The surface of Bacillales 5-hydroxyisourate hydrolase covered by this nanobody was a patch of β-strands bearing leucine, histidine and tyrosine side chains, bordered by loops. All structures and outcomes described here came from computation, and none from experiment.

Target sequence: MSGRLTTHVLDVSQGTPASGMRVQLRRLAADGAWQMLKEIFTNEDGRYHEPLLAGEAMAAGTYELLFDVGEYYRGSAPISFLEWVPVRFHLADPASHYHVPLLVAPGGYSTYRGS

Starting nanobody: EVQLVESGGGLVQPGGSLTLSCAASGFTTSPLFEAWYRQAPGKKRELVAGVFGGGQLVYMDSVKGRFTISRDNAKNSVYLQMNSLRAEDTAVYYCAALLAIPGGGFEFYWGQGTLVTVSS

The two are predicted to dock like this:
């Protein structure tokens, strides 16, 4: 199995990687409850040192990445409008690569499926 | 190679207007974010205005209502219309673009900057 899930966070308000941001990964269970799978903090490059999911951990389903943008910008100027930013996505093929980045500023964000 | 060339900076009186232009070339993919940043003496570089690849706009609070960012997709150019200029808008203005790179990462590309001075 070569599939994996990765992320990369860029702080577009400074034009730099977002270092030290808390990111949580959860999966929607059959009963409608969310299961926490992982919590990480981004490194100096705005990434994590390994995939968030890889190999046998890849399973089809609905997932959500939660980015703690509010805490990341705490004490910064300008004050962030955003708190937690959820990115919900469907993982259909466990053998595929999923790159789910976040481009963030205090007043907005953008995400998409990367390659 | 990616190149960003700013123009339109200069000296202007308080209350005046300027239009900055950024001509881009060498993009291998559509930019994910294009923006104007500025850096005043003794201050950190800060985002002024930006446009995401989907067309969404972002502005710093102090320029809302005074500055307008726009993009000409056919020319790969980004513009910053600056109205009602104030002394505190004095800075070097940088055009920047964020592109995806091989391997799933991102990289910012920067112009050399254009100076805007607001002074009587």
């Amino acid at each position: 199995m070569s599939g994996r899930l990765t992320t990369h966070v860029l702080d577009v308000s400074q034009g730099t990687p977002a270092s030290g941001m808390r990111v949580q990964l959860r999966r929607l269970a059959a009963d409608g409850a969310w299961q926490m799978l992982k919590e990480i903090f981004t490194n100096e490059d705005g990434r994590y040192h390994e995939p968030l999911l890889a190999g046998e951990a890849m399973a089809a389903g609905t997932y959500e990445l939660l980015f703690d943008v509010g805490e990341y910008y705490r004490g910064s100027a300008p004050i962030s409008f955003l708190e937690w930013v959820p990115v919900r996505f469907h993982l259909a093929d466990p053998a595929s690569h999923y790159h789910v980045p976040l481009l963030v500023a205090p007043g907005g964000y953008s995400t998409y499926r990367g390659s | 190679e990616v190149q960003l060339v700013e123009s339109g900076g200069g000296l202007v009186q308080p209350g005046g207007s300027l239009t900055l232009s950024c001509a881009a070339s060498g993009f291998t993919t559509s930019p994910l974010f294009e923006a104007w940043y500025r850096q005043a003496p003794g201050k950190k570089r800060e985002l002024v205005a930006g446009v995401f690849g989907g067309g969404q706009l972002v502005y710093m609070d102090s320029v809302k209502g005074r500055f307008t960012i726009s993009r000409d997709n056919a020319k790969n150019s980004v513009y910053l219309q600056m109205n009602s200029l104030r002394a505190e808008d004095t800075a070097v203005y940088y055009c920047a673009a964020l592109l995806a790179i091989p391997g799933g990462g991102f990289e910012f590309y920067w112009g050399q900057g254009t100076l805007v001075t607001v002074s009587s």

Residues are numbered sequentially along each chain, without an antibody numbering scheme. At the outset, binder Phe33, Phe52 and Phe108 gathered around target Val12, while Leu98 and Phe106 lay against the strands. Binder Leu32 met target Tyr112, and framework residues Tyr37 and Leu47 hydrogen-bonded to the target backbone at Val12 and Ser13, respectively.

Versus the starting design, the CDR3 variant Gly104→Asn was predicted to be the stronger binder. Glycine had offered only a backbone hydrogen bond to target His99. Asparagine rested against His99 and hydrogen-bonded to the backbone of target Ser115, while its own backbone bonded to target Arg47. Its amide probably suited this polar edge of the site, and the variant became the running best.

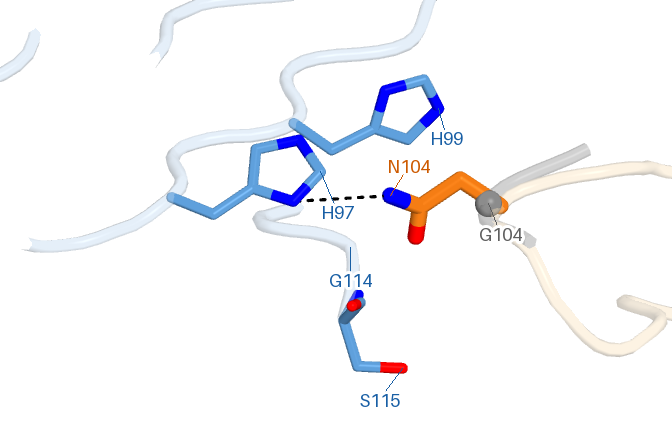
Gly104→Asn, with the old residue in gray, the new one in orange, and target His97, His99, Gly114 and Ser115 in blue. Here and below, any dashes link polar atoms that lie close in one sampled model; a bond that most other predictions lack is treated as absent in the text.

Asn104→Ser appeared to impair modelled binding. Serine preserved the backbone bond to target Arg47 but gave up His99 and Ser115, presumably because its hydroxyl had less reach than the amide. Asparagine stayed.

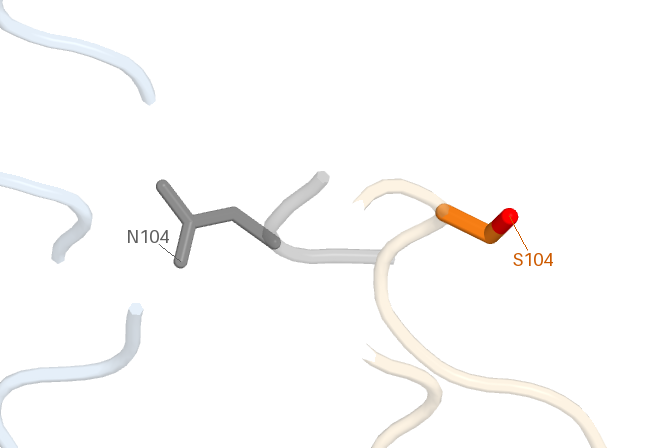
Asn104→Ser, with the old binder laid onto the new pose.

Introduced into CDR3, Phe106→Met gave a predicted affinity that was roughly conserved. Methionine covered target His8, Leu10, Pro101 and Tyr112 as the ring had, adding Leu103 and a backbone hydrogen bond to His8. Binder Asn104, however, lost target His99 and Ser115. Gains and losses may have cancelled, and phenylalanine was retained.

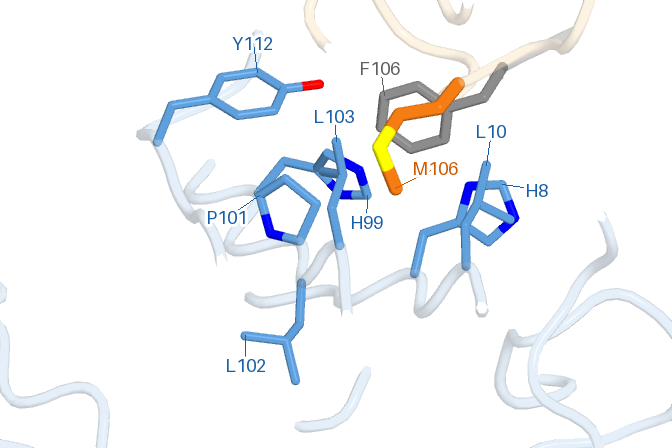
Phe106→Met among target His8, Leu10, Pro101, Leu103 and Tyr112.

The next round concerned Asn104→Thr, which hurt predicted binding and was set aside. Like serine, threonine kept only the backbone bond to target Arg47. A short hydroxyl side chain again seemed unable to replace the amide at target His99 and Ser115.

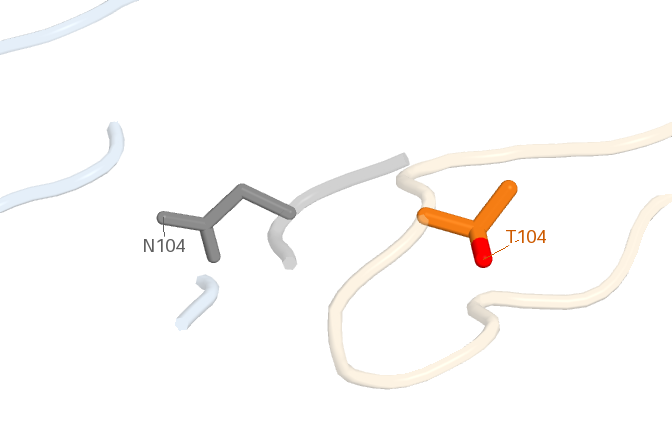
Asn104→Thr, with the earlier binder superimposed on the new pose.

With Phe33→Val in CDR1, the target was predicted to be engaged far worse than by the running best. The ring had pressed on target Val12, whereas the shorter valine only grazed Val12 and Leu103. Binder Phe108 also left Val12, and Asn104 lost target His99 and Ser115, suggesting that a local gap unsettled the wider interface. Phe33 remained.

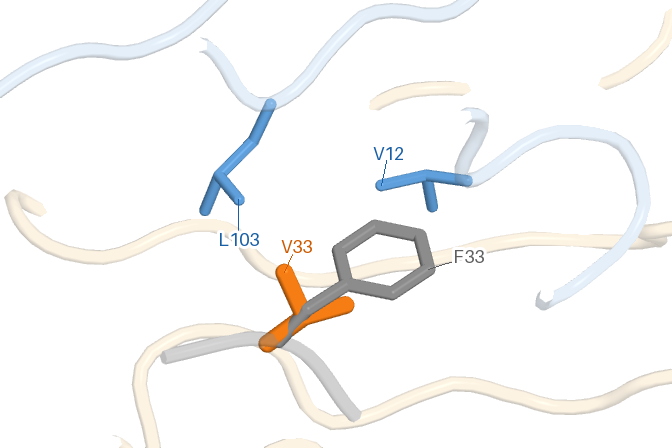
Phe33→Val beside target Val12 and Leu103.

Against the running best, the CDR2 variant Phe52→Gln was computed to be much the weaker binder. Phenylalanine had spanned target Val12, Leu103, Tyr109 and Ser110, but glutamine merely brushed Ser110, and binder Asn104 again lost target His99 and Ser115. A flexible, polar side chain was probably poor cover for this largely nonpolar patch. The substitution was dropped.

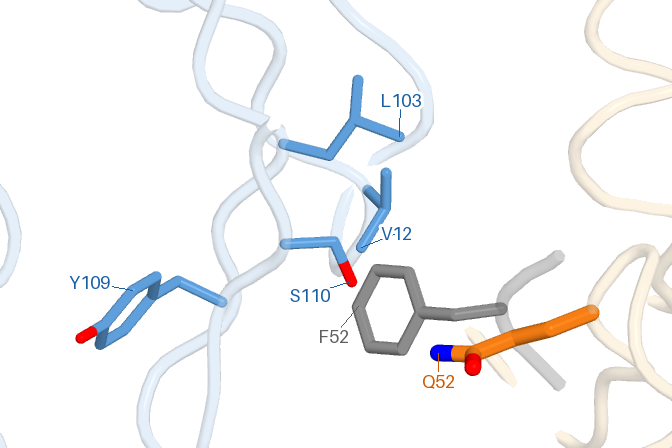
Phe52→Gln with target Val12, Leu103, Tyr109 and Ser110.

Leu98→Asp, in CDR3, appeared to impair modelled binding severely and was discarded. In the running best, leucine lay against target Leu10 and Leu103. The aspartate variant could not be placed reliably, so its contacts were unknown, although burying a carboxylate against leucines would be expected to carry a heavy desolvation cost.

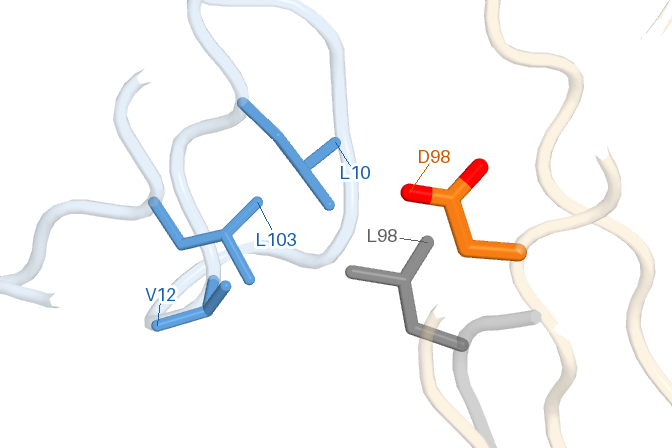
Leu98→Asp with target Leu10, Val12 and Leu103.

Placed in CDR3, Phe108→Ser gave a compromised predicted affinity. The ring had covered target Val12 and Gly15, while serine found no lasting partner. Binder Phe106 also lost target Tyr112, and Asn104 its bond to target Ser115. Nonpolar bulk here may have steadied the rest of the loop, and Phe108 was kept.

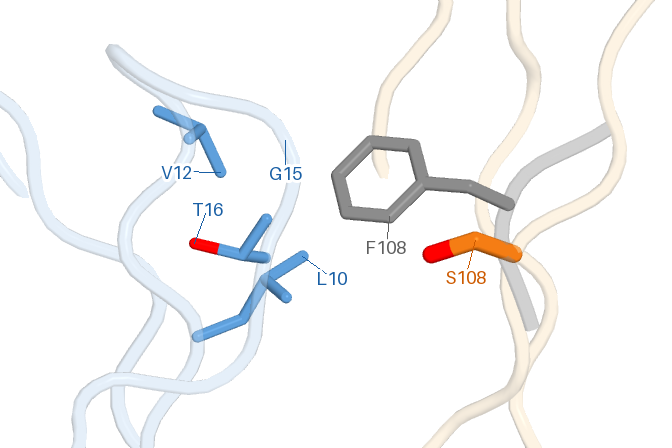
Phe108→Ser near target Leu10, Val12, Gly15 and Thr16.

Then came Phe33→His, which greatly hurt predicted binding and was not adopted. Phenylalanine had sat against target Val12, but no dependable arrangement emerged for histidine. Its polar ring was plausibly a poor match for the methyl groups of valine.

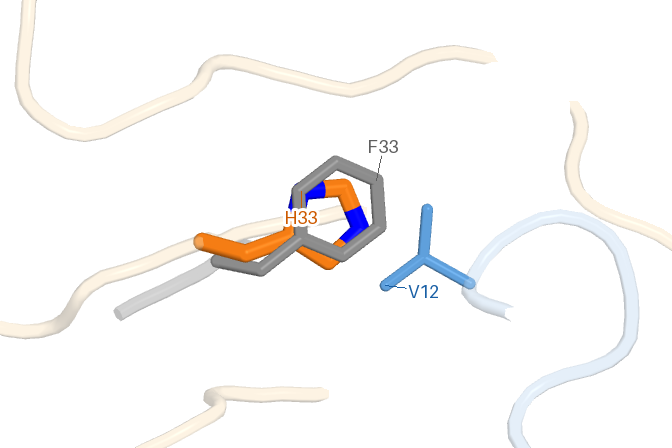
Phe33→His beside target Val12.

With Leu98→Val in place, the target was engaged in the model about as well as by the running best. Valine held target Leu10 and relinquished Leu103, which binder Phe106 picked up along with a backbone bond to target His8. Binder Asn104 traded its bond to target Ser115 for another to Arg47. A smaller residue thus seemed tolerable if it stayed nonpolar, though leucine was carried forward.

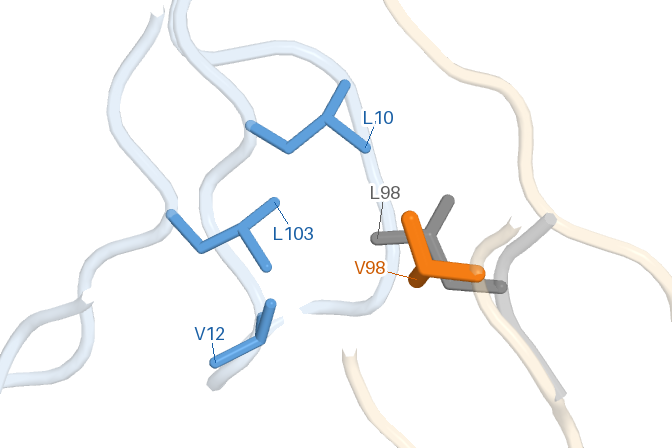
Leu98→Val with target Leu10, Val12 and Leu103.

Versus the running best, the Phe52→Leu variant was predicted to be the weaker binder. Leucine scarcely reached target Val12 and abandoned Leu103, Tyr109 and Ser110. Among other shifts, binder Phe108 lost target Val12 and binder Trp110 lost target Gly15. Together with the glutamine result, this suggested that the breadth of the ring mattered as well as its hydrophobicity. Phe52 stayed.

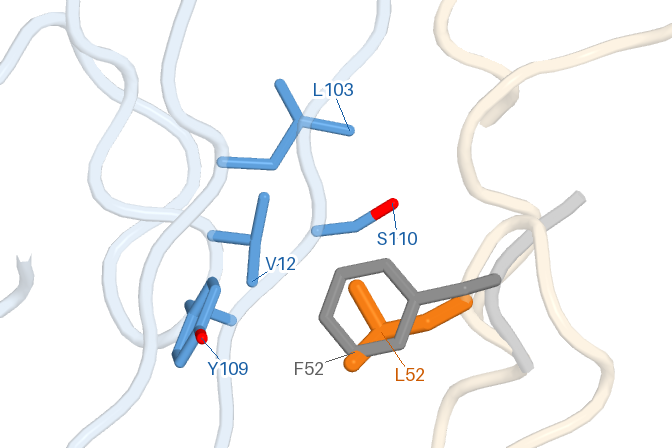
Phe52→Leu with target Val12, Leu103, Tyr109 and Ser110.

Phe106→Trp appeared to improve modelled binding. Tryptophan kept target His8, Leu10 and Pro101, extended to Val9 and Leu103, and exchanged packing against Tyr112 for a hydrogen bond. An indole offers a wider face and an NH donor, which probably suited a nonpolar site edged by tyrosine. Binder Phe108 moved from target Val12 to Leu10, and binder Tyr37 and Trp110 released target Gly15. This variant became the running best.

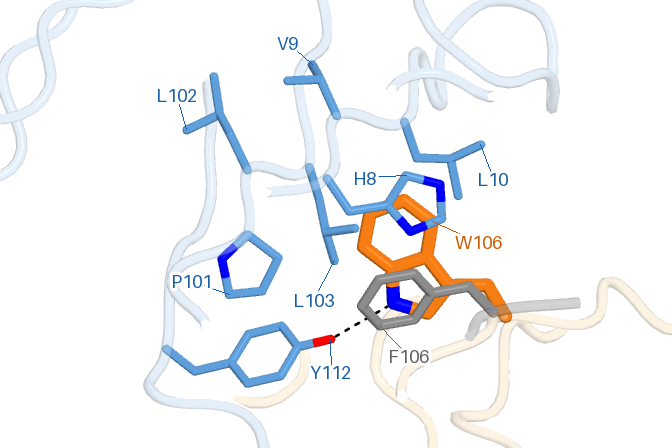
Phe106→Trp among target His8, Val9, Leu10, Pro101, Leu103 and Tyr112.

Introduced into CDR1, Leu32→Arg left the predicted affinity about the same. Both residues leaned on target Tyr112, and binder Trp106 now did so too. The hydrocarbon stem of arginine may have stood in for leucine, with no evident benefit from the charge. Leu32 was retained.

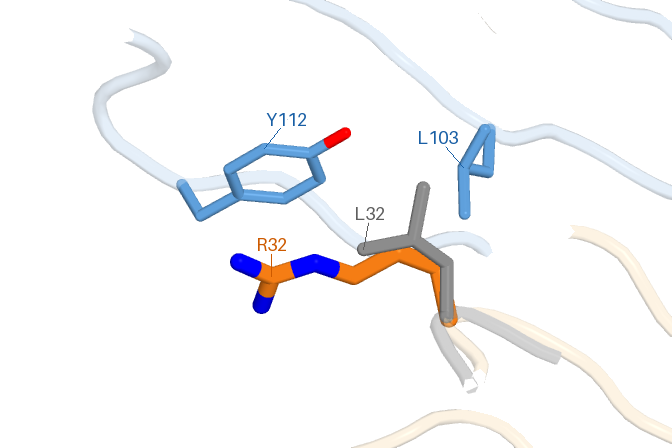
Leu32→Arg beside target Leu103 and Tyr112.

The following round brought Gly105→Arg in CDR3, which helped predicted binding. Old and new residues alike made only glancing contact with target Arg47, so the contacts did not explain the gain. Replacing glycine might have stiffened the loop, but that was conjecture. Arg105 joined the running best.

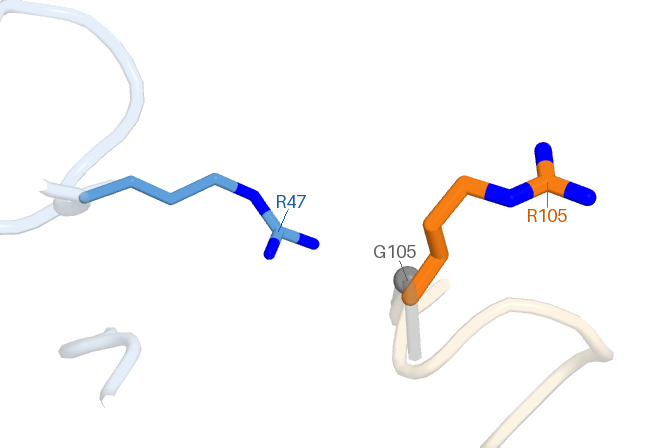
Gly105→Arg near target Arg47.

With Phe33→Leu in place, the target was predicted to be engaged better than by the running best, and the substitution was kept. Leucine maintained the contact with target Val12, while binder Tyr37 regained target Gly15 and binder Leu47 reached Val12. Longer than valine, less polar than histidine and smaller than phenylalanine, leucine may have filled the space while letting the framework settle closer.

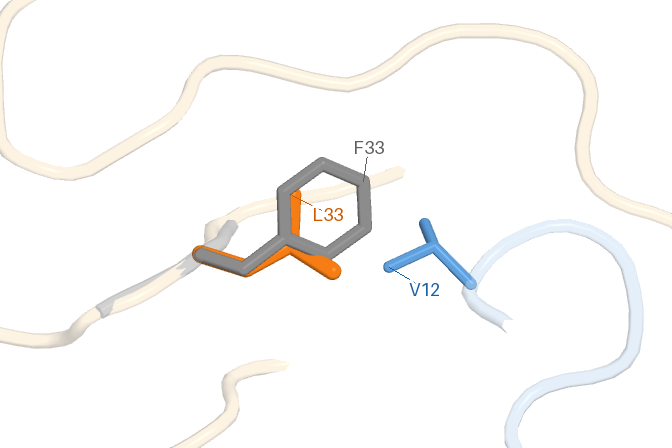
Phe33→Leu beside target Val12.

Compared with the running best, the Asn104→Val variant was computed to be a far weaker binder. Asparagine had engaged target Arg47, His99 and Ser115, whereas valine made no persistent contact, losing even the backbone bond that serine and threonine had preserved. A branched, nonpolar side chain seemed ill suited to this edge, and Asn104 remained.

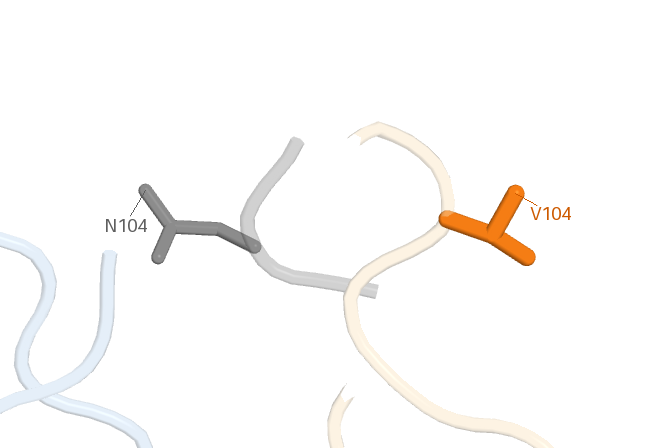
Asn104→Val, with the old binder overlaid on the new pose.

Trp106→Leu appeared to impair modelled binding sharply. Leucine still met target His8, Leu10 and Pro101 and added a backbone bond to His8, but forfeited Val9, Leu103 and the bond to Tyr112. Binder Phe52 lost target Val12 and Tyr109, and binder Arg105 came near the like charge of target Arg47. Leucine was probably too small to maintain the fit, so tryptophan stayed.

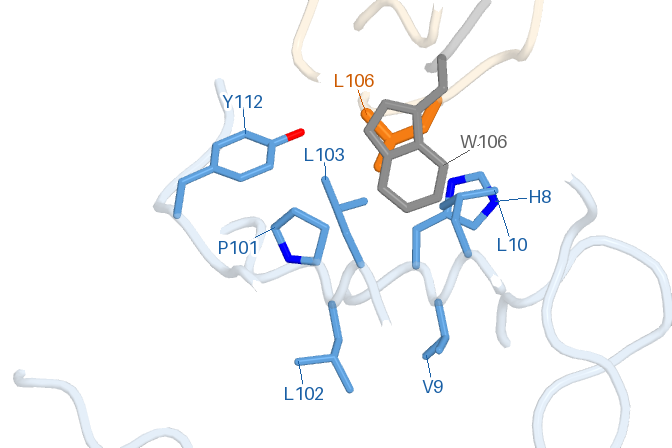
Trp106→Leu among target His8, Val9, Leu10, Pro101, Leu103 and Tyr112.

Introduced into the binder, Leu32→Ala gave a predicted affinity that was badly compromised. Alanine still touched target Tyr112, so the local contact alone did not account for the drop. Elsewhere, binder Leu47, Phe52 and Asn104 lost their respective links to target Val12, Tyr109 and Arg47, and binder Arg105 approached Arg47. A longer side chain, whether leucine or arginine, may have propped the binder in position. Leucine was kept.

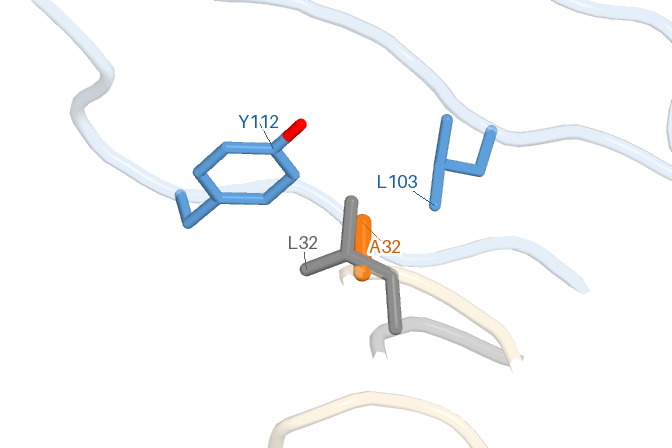
Leu32→Ala beside target Leu103 and Tyr112.

The best design of the series combined Phe33→Leu, Gly104→Asn, Gly105→Arg and Phe106→Trp. It was predicted to bind far better than the starting nanobody, and its interface was modelled with confidence.

Final nanobody: EVQLVESGGGLVQPGGSLTLSCAASGFTTSPLLEAWYRQAPGKKRELVAGVFGGGQLVYMDSVKGRFTISRDNAKNSVYLQMNSLRAEDTAVYYCAALLAIPGNRWEFYWGQGTLVTVSS

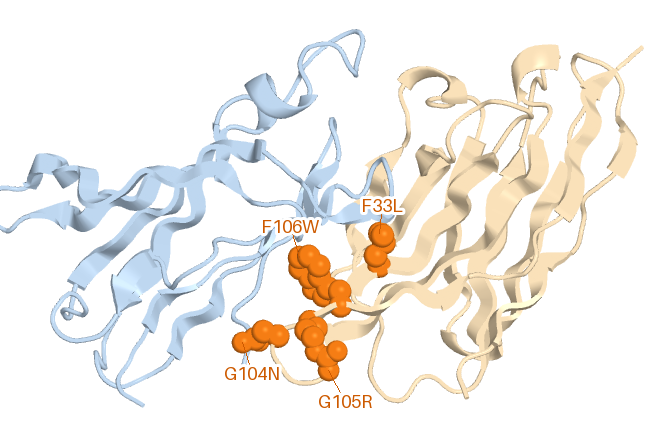
The final complex, with the target in pale blue, the binder in pale orange and the side chains that differ from the start as orange spheres.

Overall, the predictions favored close nonpolar cover of target Leu10, Val12, Pro101 and Leu103, with hydrogen bonds around the margin. On the binder, this meant broad aromatic side chains (Phe52, Trp106 and Phe108), leucine at 33, and leucine or valine at 98. At the margin they favored a side chain longer than alanine at 32 against target Tyr112, asparagine at 104 toward target His99 and Ser115, and, for unclear reasons, arginine over glycine at 105. Framework Tyr37 and Leu47 supplied hydrogen bonds to the target backbone but were never varied. The predictions disfavored polar or charged residues over the nonpolar patch, valine at 33, leucine in place of Phe52 or Trp106, and short hydroxyl or β-branched side chains at 104.